The binder, a nanobody, covered a largely helical surface of a bacterial stress responsive A/B barrel domain protein, where acidic and basic side chains surround small hydrophobic ones. All structures, and every gain, loss or lack of change in binding, were computed rather than measured.

Target sequence: MVNHIVLLKVRANVRPEVVEGLFGELEALRDKIPGITSFTGGPYSGPEGINKGFTHGFIMRFSDAGARDVYMDHPEHEVVKVRLREVLEAGPESLVAFDFEG

Starting nanobody: QVQLVESGGGLVQAGGSLRLSCAASGYTSSIGAIGWYRQAPGKERELVAGISGDGSATYYADSVKGRFTISRDNAKNTVYLQMNSLKPEDTAVYYCAAFRKYSIFWDYWGQGTQVTVSS

Predicted structure:
């Protein structure tokens, strides 16, 4: 199992339903890309406020590293990624990815 | 590094057509998806269309569906935007942007090409 964790800094002027729709499209990749075992994501809701400016996150899980690698440059993922970047703050600090096995 | 150069803009009458090109040069093997964006005076930049690295998946904004077609010729490292049935509201500077594979890097952007649609 590979866990792919992504944290996002979504621009303040983006309506919540836009992000919900994009997360729905990411979840729908389970029907198009083999080896995705689960998806969950949503807005930051922690009580401590130590999210470091990250407003949203998701976890995508894969059967193995091979499946994760197929996902990373899959055509269907690429076009969703183009739209996801539209809602992010500018610059490389708007997205953090953290992968681990388990 | 990657450089993107747009071409094909110009002045056209409403109802007409233009084809924009986005030519990539440099380290092009790192490029995945490419998107076309536009920005009209006084408006925010908007994504118009996108295409996957291999060309098999596409996206279109609702305002252009059925009128614009994105395609790519990877042998020429070029992405095209065929714009048909043009309207005055399509008037904008059009930019192409390329997204790196494995998504942890920022986009590459072209300098833009002007499209003006007269009524």
């Amino acid at each position: 199992m590979v866990n792919h964790i992504v944290l996002l800094k979504v621009r303040a002027n983006v309506r919540p339903e836009v992000v919900e729709g994009l997360f729905g499209e990411l979840e729908a990749l389970r029907d198009k890309i083999p080896g995705i075992t689960s998806f969950t994501g949503g807005p930051y809701s922690g009580p401590e406020g130590i999210n470091k400016g990250f407003t949203h996150g998701f976890i995508m899980r894969f059967s193995d590293a091979g499946a994760r690698d197929v996902y990373m440059d899959h055509p269907e993922h690429e076009v969703v990624k183009v739209r996801l970047r539209e809602v992010l703050e500018a610059g490389p600090e708007s997205l953090v990815a953290f992968d681990f096995e388990g | 590094q990657v450089q993107l150069v747009e071409s094909g803009g110009g002045l056209v009458q409403a109802g007409g057509s233009l084809r924009l090109s986005c030519a990539a040069s440099g380290y092009t093997s790192s490029i995945g998806a490419i998107g076309w964006y536009r920005q009209a005076p006084g408006k925010e930049r908007e994504l118009v269309a996108g295409i996957s690295g291999d060309g098999s998946a596409t996206y279109y904004a609702d305002s252009v569906k059925g009128r614009f077609t994105i395609s790519r010729d990877n042998a020429k490292n070029t992405v095209y935007l065929q714009m048909n049935s043009l309207k005055p509201e399509d008037t904008a500077v059009y930019y192409c942007a390329a997204f790196r594979k494995y998504s942890i890097f920022w986009d590459y952007w072209g300098q833009g090409t002007q499209v003006t649609v007269s009524s």

Numbering runs sequentially along each chain, with no antibody scheme. Initially, the binder's CDR2 loop lay against target P75, E76, E78, V79 and R83, CDR3 reached target M72, K81, V82 and R85, and framework Y37 hydrogen-bonded to target E86. All mutations were in the binder, and each variant was compared with the parent sequence, the best design up to that point.

## Variant 1: A57F+Y102F

In CDR2, A57 rested on target P75, E76 and V79, while Y102 in CDR3 touched target M72. With phenylalanine at both positions, the variant was predicted to bind worse. F57 lost V79, and F102 shifted to target D73. Either the added bulk or the missing hydroxyl could have been responsible.

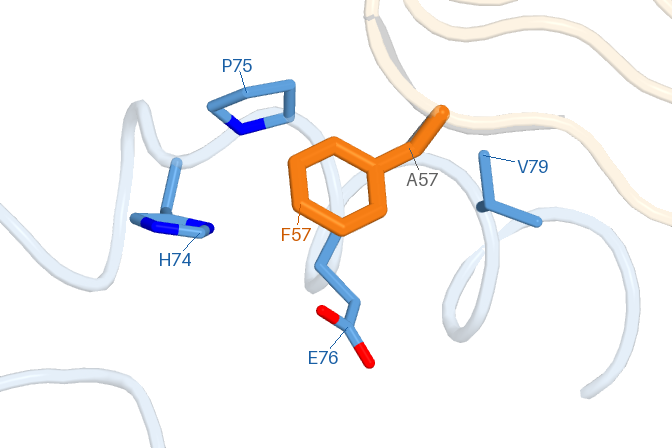
A57F beside target P75, E76 and V79, with the old side chain gray, the new one orange and target residues blue. Only one of the repeated predictions is pictured each time, with dashes for its possible hydrogen bonds; the description keeps to bonds found in a majority of the models.

## Variant 2: W106I+D107E

In CDR3, W106 only grazed target R85, and D107 had no lasting partner. Predicted affinity was far higher, and this variant became the parent sequence. I106 made no stable contact, but E107 formed a salt bridge with R85, and binder I104 settled against that arginine with a backbone hydrogen bond. Glutamate's longer reach probably helped, although removing the tryptophan may also have let the loop settle.

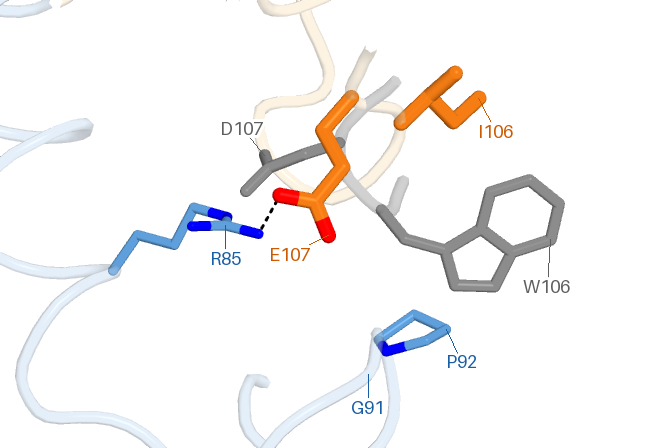
W106I+D107E with target R85, G91 and P92.

## Variant 3: G32S+D54Y+I104V

G32 in CDR1 brushed target E78, D54 lay on target P75, and I104 contacted target K81 and R85. The variant greatly underperformed in silico. S32 changed little, Y54 left P75, and V104 traded R85 for target L95, while binder E107 lost its salt bridge. A looser hold on R85 plausibly contributed.

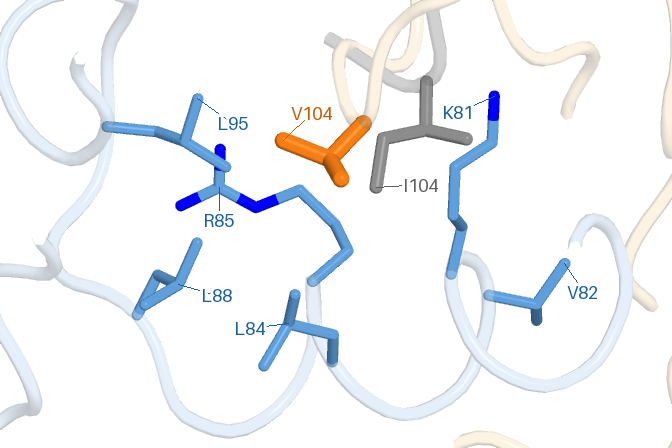
I104V among target K81, L84, R85 and L95.

## Variant 4: S52L+D54Q+Y102F

S52 and D54 both touched target P75, and Y102 now rested on target D73. Predicted binding was far worse. The nanobody could not be placed reliably, so its new contacts were unknown. Crowding of P75 by leucine was one possible cause.

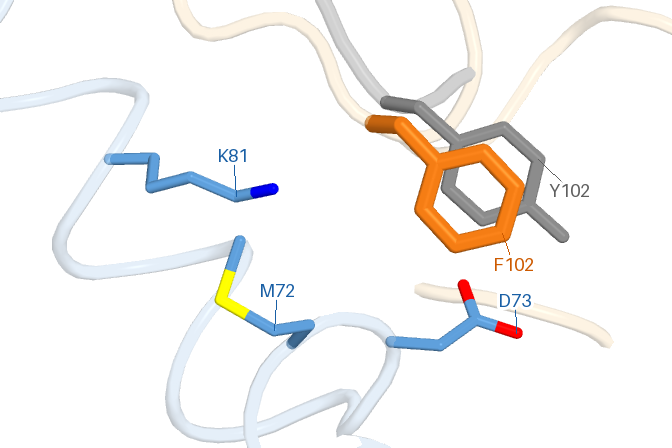
Y102F with target M72, D73 and K81.

## Variant 5: G32I+S52G+Y102R

The original residues lay, respectively, at the edge of target E78 and against target P75 and D73. Together these mutations were expected to hurt considerably. I32 nevertheless contacted E78 and R102 formed a salt bridge with D73, whereas G52 only skimmed the helix. The new contacts may not have repaid the loss of the serine or the aromatic ring.

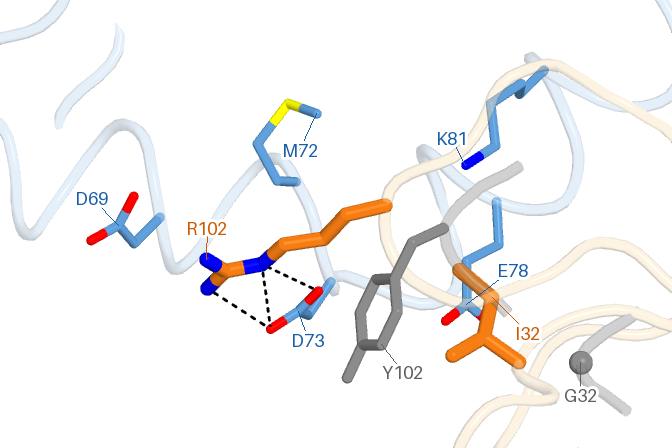
Y102R+G32I near target M72, D73 and E78.

## Variant 6: G53N+I104D

G53 made a backbone hydrogen bond to target E78, and I104 lay against target K81 and R85. Predicted affinity was much lower. N53 kept the backbone bond, while D104 left R85 and formed a salt bridge with K81. Placing a carboxylate against the hydrophobic target L95 probably cost more than that pairing returned, though the mutation was not tested alone.

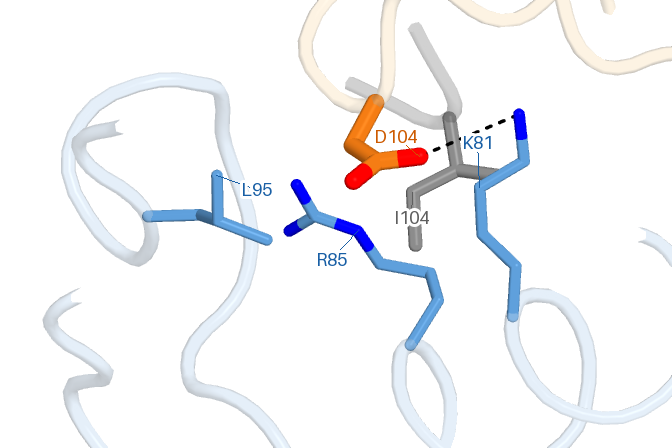
I104D with target K81, R85 and L95, the old binder superimposed on the new pose.

## Variant 7: S29Y+I34T+E107D

Neither S29 nor I34 in CDR1 engaged the target, whereas E107 paired with target R85. This variant was predicted to bind worse. Both CDR1 positions stayed out of contact, D107 lost the salt bridge, and binder Y37 lost its hydrogen bond to target E86. As in the starting design, aspartate seemed too short to reach R85.

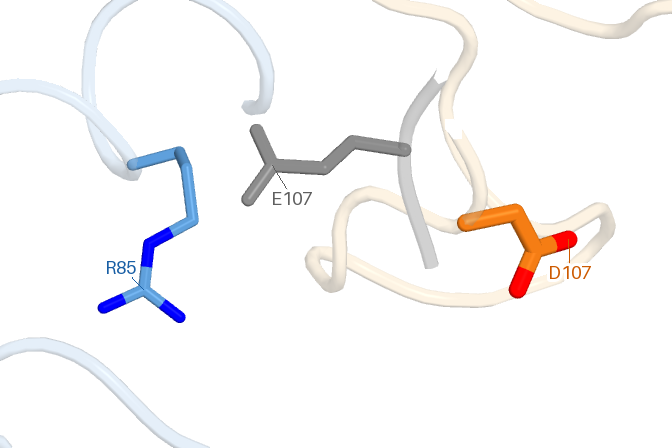
E107D beside target R85.

## Variant 8: G32Y+Y59H+F99L

G32 bordered target E78, Y59 leaned on target R83, and F99 covered target V82 and R85. In silico, the combination fell far below the parent sequence. Y32 found no partner, while H59 and L99 kept their contacts and added target V79 and K81, respectively. Binder Y37 left target E86 and binder I104 lost its backbone bond to R85, suggesting a wider disturbance of the fit.

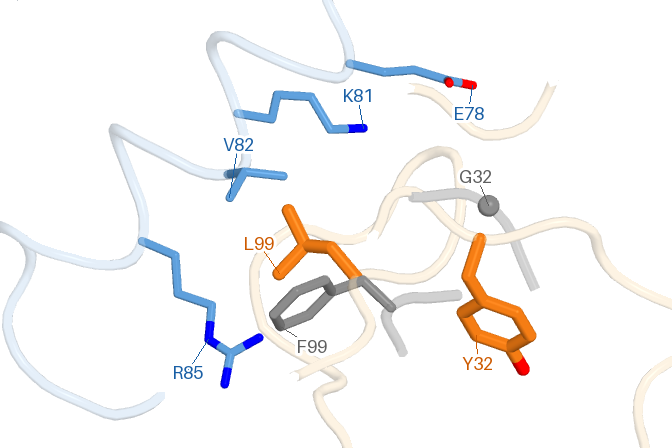
F99L+G32Y with target E78, K81, V82 and R85.

## Variant 9: S103T+F105Q

S103 had no regular contact, and F105 lay across target L88, G91, P92 and L95. The pair was expected to help and was carried forward. T103 made a backbone hydrogen bond to target K81, Q105 hydrogen-bonded to target R85 while keeping P92, and binder I104 gained target L84 and L95. Closer seating of I104 may have outweighed the loss of its backbone bond, the E107 salt bridge and the Y37 hydrogen bond.

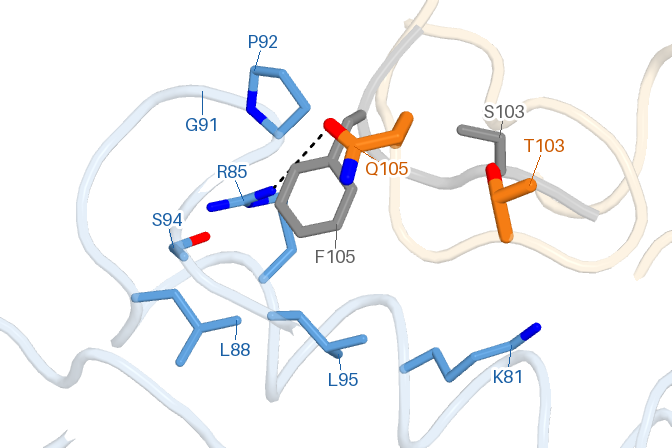
F105Q+S103T with target K81, R85, P92 and L95.

## Variant 10: A57F+T58V+I104Y

A57 contacted target P75, E76 and V79, T58 grazed V79, and I104 sat among target K81, L84, R85 and L95. Predicted affinity was essentially unchanged, so the parent sequence was retained. F57 and V58 kept the same partners. Y104 left R85 but reached target V6, M72 and H77 and hydrogen-bonded to target H4. The site apparently had room for a ring, without net benefit in this combination.

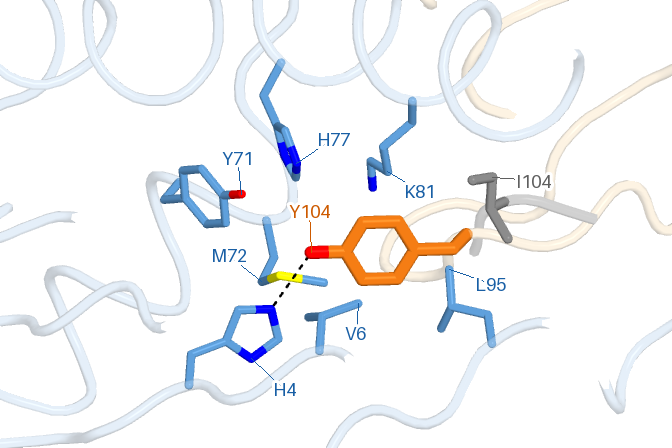
I104Y among target H4, V6, M72, H77, K81 and L95.

## Variant 11: S29Y+G53R+K101R

S29 and K101 made no persistent contact, and G53 bonded through the backbone to target E78. The variant outperformed the parent sequence in silico and replaced it. Y29 remained unengaged, R53 preserved the backbone bond, and R101 formed a salt bridge with target D73. Arginine's broad charged tip suits a carboxylate, making that bridge the likeliest explanation, although no variant isolated it.

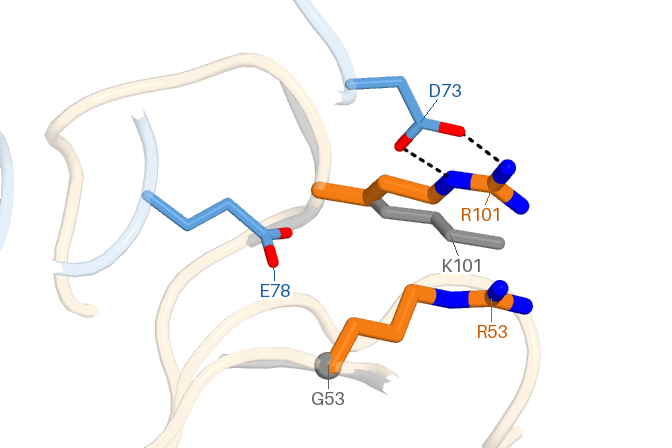
G53R+K101R with target D73 and E78.

## Variant 12: Y59D+F99Y+R101G

Y59 touched target R83, F99 rested on target V82 and R85, and R101 paired with target D73. The mutated nanobody was predicted to bind far worse. No dependable arrangement of the complex emerged, so contacts could not explain the loss. Glycine cannot form the salt bridge, and a hydroxyl near V82 may have been unfavorable.

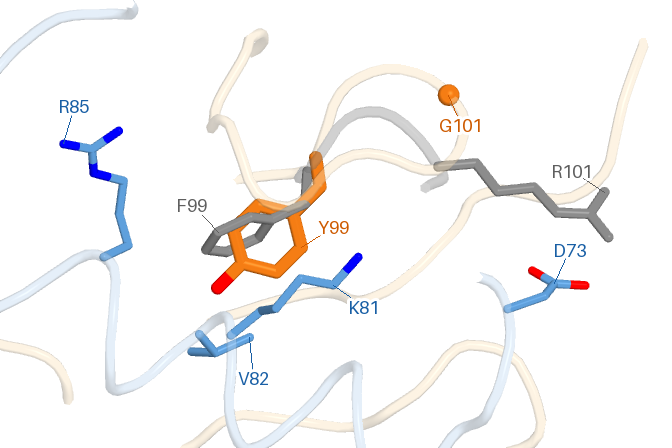
F99Y+R101G overlaid on the earlier design's pose, with target D73, K81, V82 and R85.

## Variant 13: F99W+R101S

These mutations enlarged the ring over target V82 and R85 and removed the arginine facing target D73. Predicted affinity dropped sharply, and the binding geometry was again uncertain. Since binder Y59 was intact, changes at 99 and 101 sufficed for a large loss, perhaps through crowding, the missing charge or both.

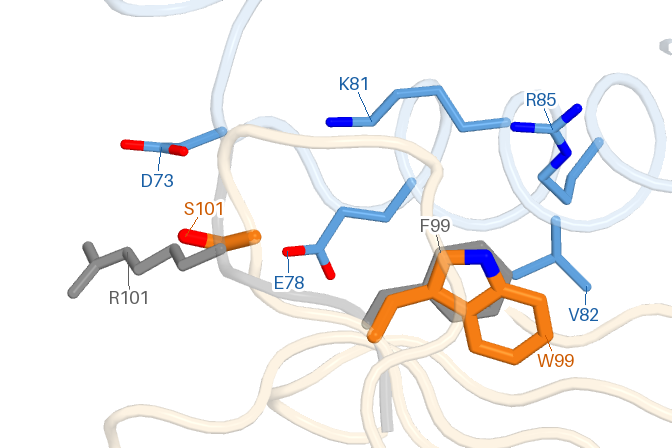
F99W+R101S with target D73, V82 and R85.

## Variant 14: G32A+T58I+Y102F

G32 and T58 lightly touched target E78 and V79, respectively, while Y102 contacted target D73 and made a backbone hydrogen bond to target K81. The variant underperformed in silico. A32 and I58 remained peripheral, and F102 kept D73 but lost the bond to K81. The tyrosine hydroxyl may have helped indirectly by positioning the loop.

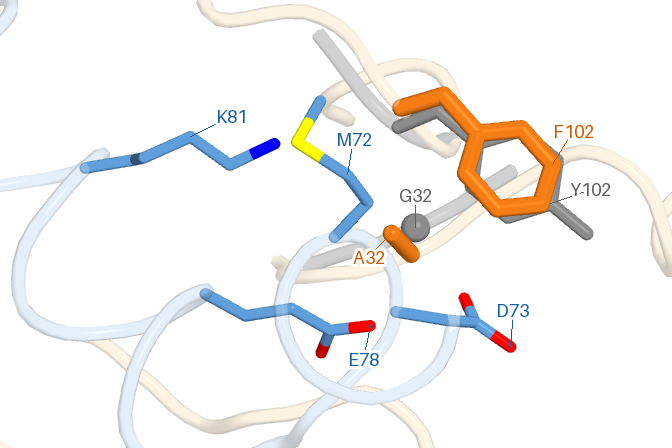
Y102F+G32A near target M72, D73, E78 and K81.

## Variant 15: D54H+Y102V+I106F

D54 lay against target P75, Y102 against target D73 and K81, and I106 by now against target R85. Computed binding was much worse. H54 and F106 both disengaged, and V102 made only glancing contact with target M72 and K81. New framework hydrogen bonds to target N13 and E86 apparently could not offset these losses.

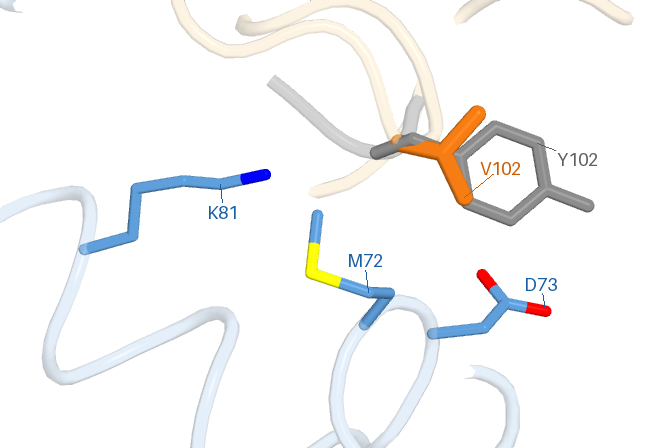
Y102V beside target M72, D73 and K81.

## Variant 16: G32P+S52G

G32 skirted target E78, and S52 contacted both target P75 and E78. The mutations were expected to hurt substantially. P32 stayed marginal, G52 retained only faint contacts, and binder L47 left target R83, although binder R53 gained a salt bridge with target D73. Losing the serine may have loosened CDR2, and proline may have strained CDR1.

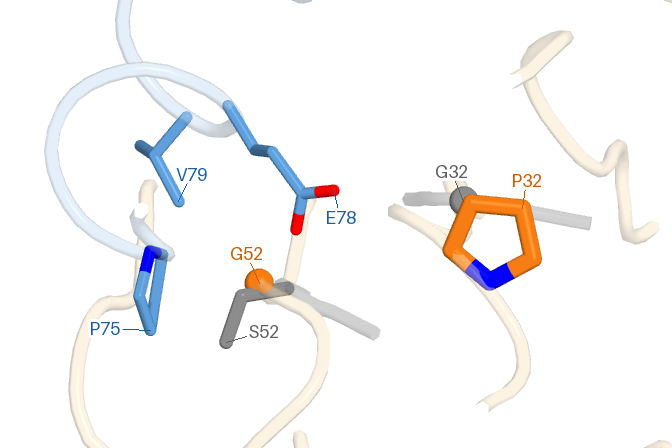
S52G+G32P with target P75, E78 and V79.

## The final design and the target's preferences

Variant 11 was the best overall. It carried S29Y+G53R+K101R+S103T+F105Q+W106I+D107E and was predicted to bind far better than the starting nanobody, with a confidently modelled interface.

Final sequence: QVQLVESGGGLVQAGGSLRLSCAASGYTYSIGAIGWYRQAPGKERELVAGISRDGSATYYADSVKGRFTISRDNAKNTVYLQMNSLKPEDTAVYYCAAFRRYTIQIEYWGQGTQVTVSS

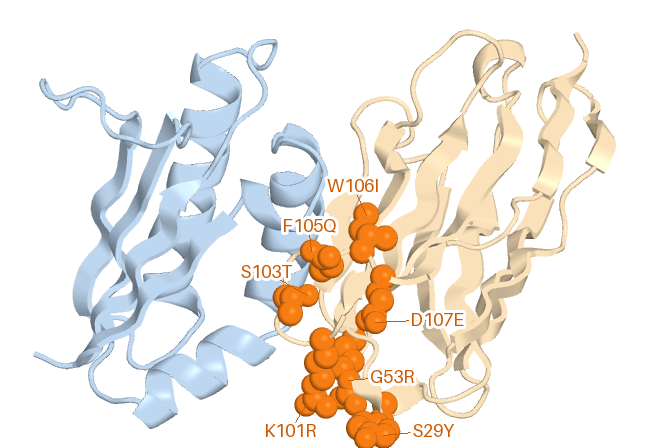
The final complex, with the target pale blue, the binder pale orange and side chains that differ from the start as orange spheres.

The predictions favored a CDR3 that combined hydrophobic contact with well-placed polar groups. This meant phenylalanine at binder position 99 over target V82 and R85, arginine at 101 and tyrosine at 102 beside target D73, and a large uncharged residue at 104 against target K81, L84 and L95. T103 with Q105, and I106 with E107, were favored as pairs around target K81, R85 and P92, though the E107 salt bridge did not persist. Elsewhere, the binder's compact S52, D54 and A57 surrounded target P75, position 53 made a backbone bond to target E78 with every side chain tried, and binder L47 and Y59 covered target V82, R83 and E86.

The predictions disfavored variants that replaced binder G32, S52, D54, Y59, F99 or Y102, removed the positive charge at 101, or put valine or aspartate at 104. Because mutations always came in groups, these preferences remained inferences. An added salt bridge did not guarantee higher predicted affinity when existing contacts along the helix were given up.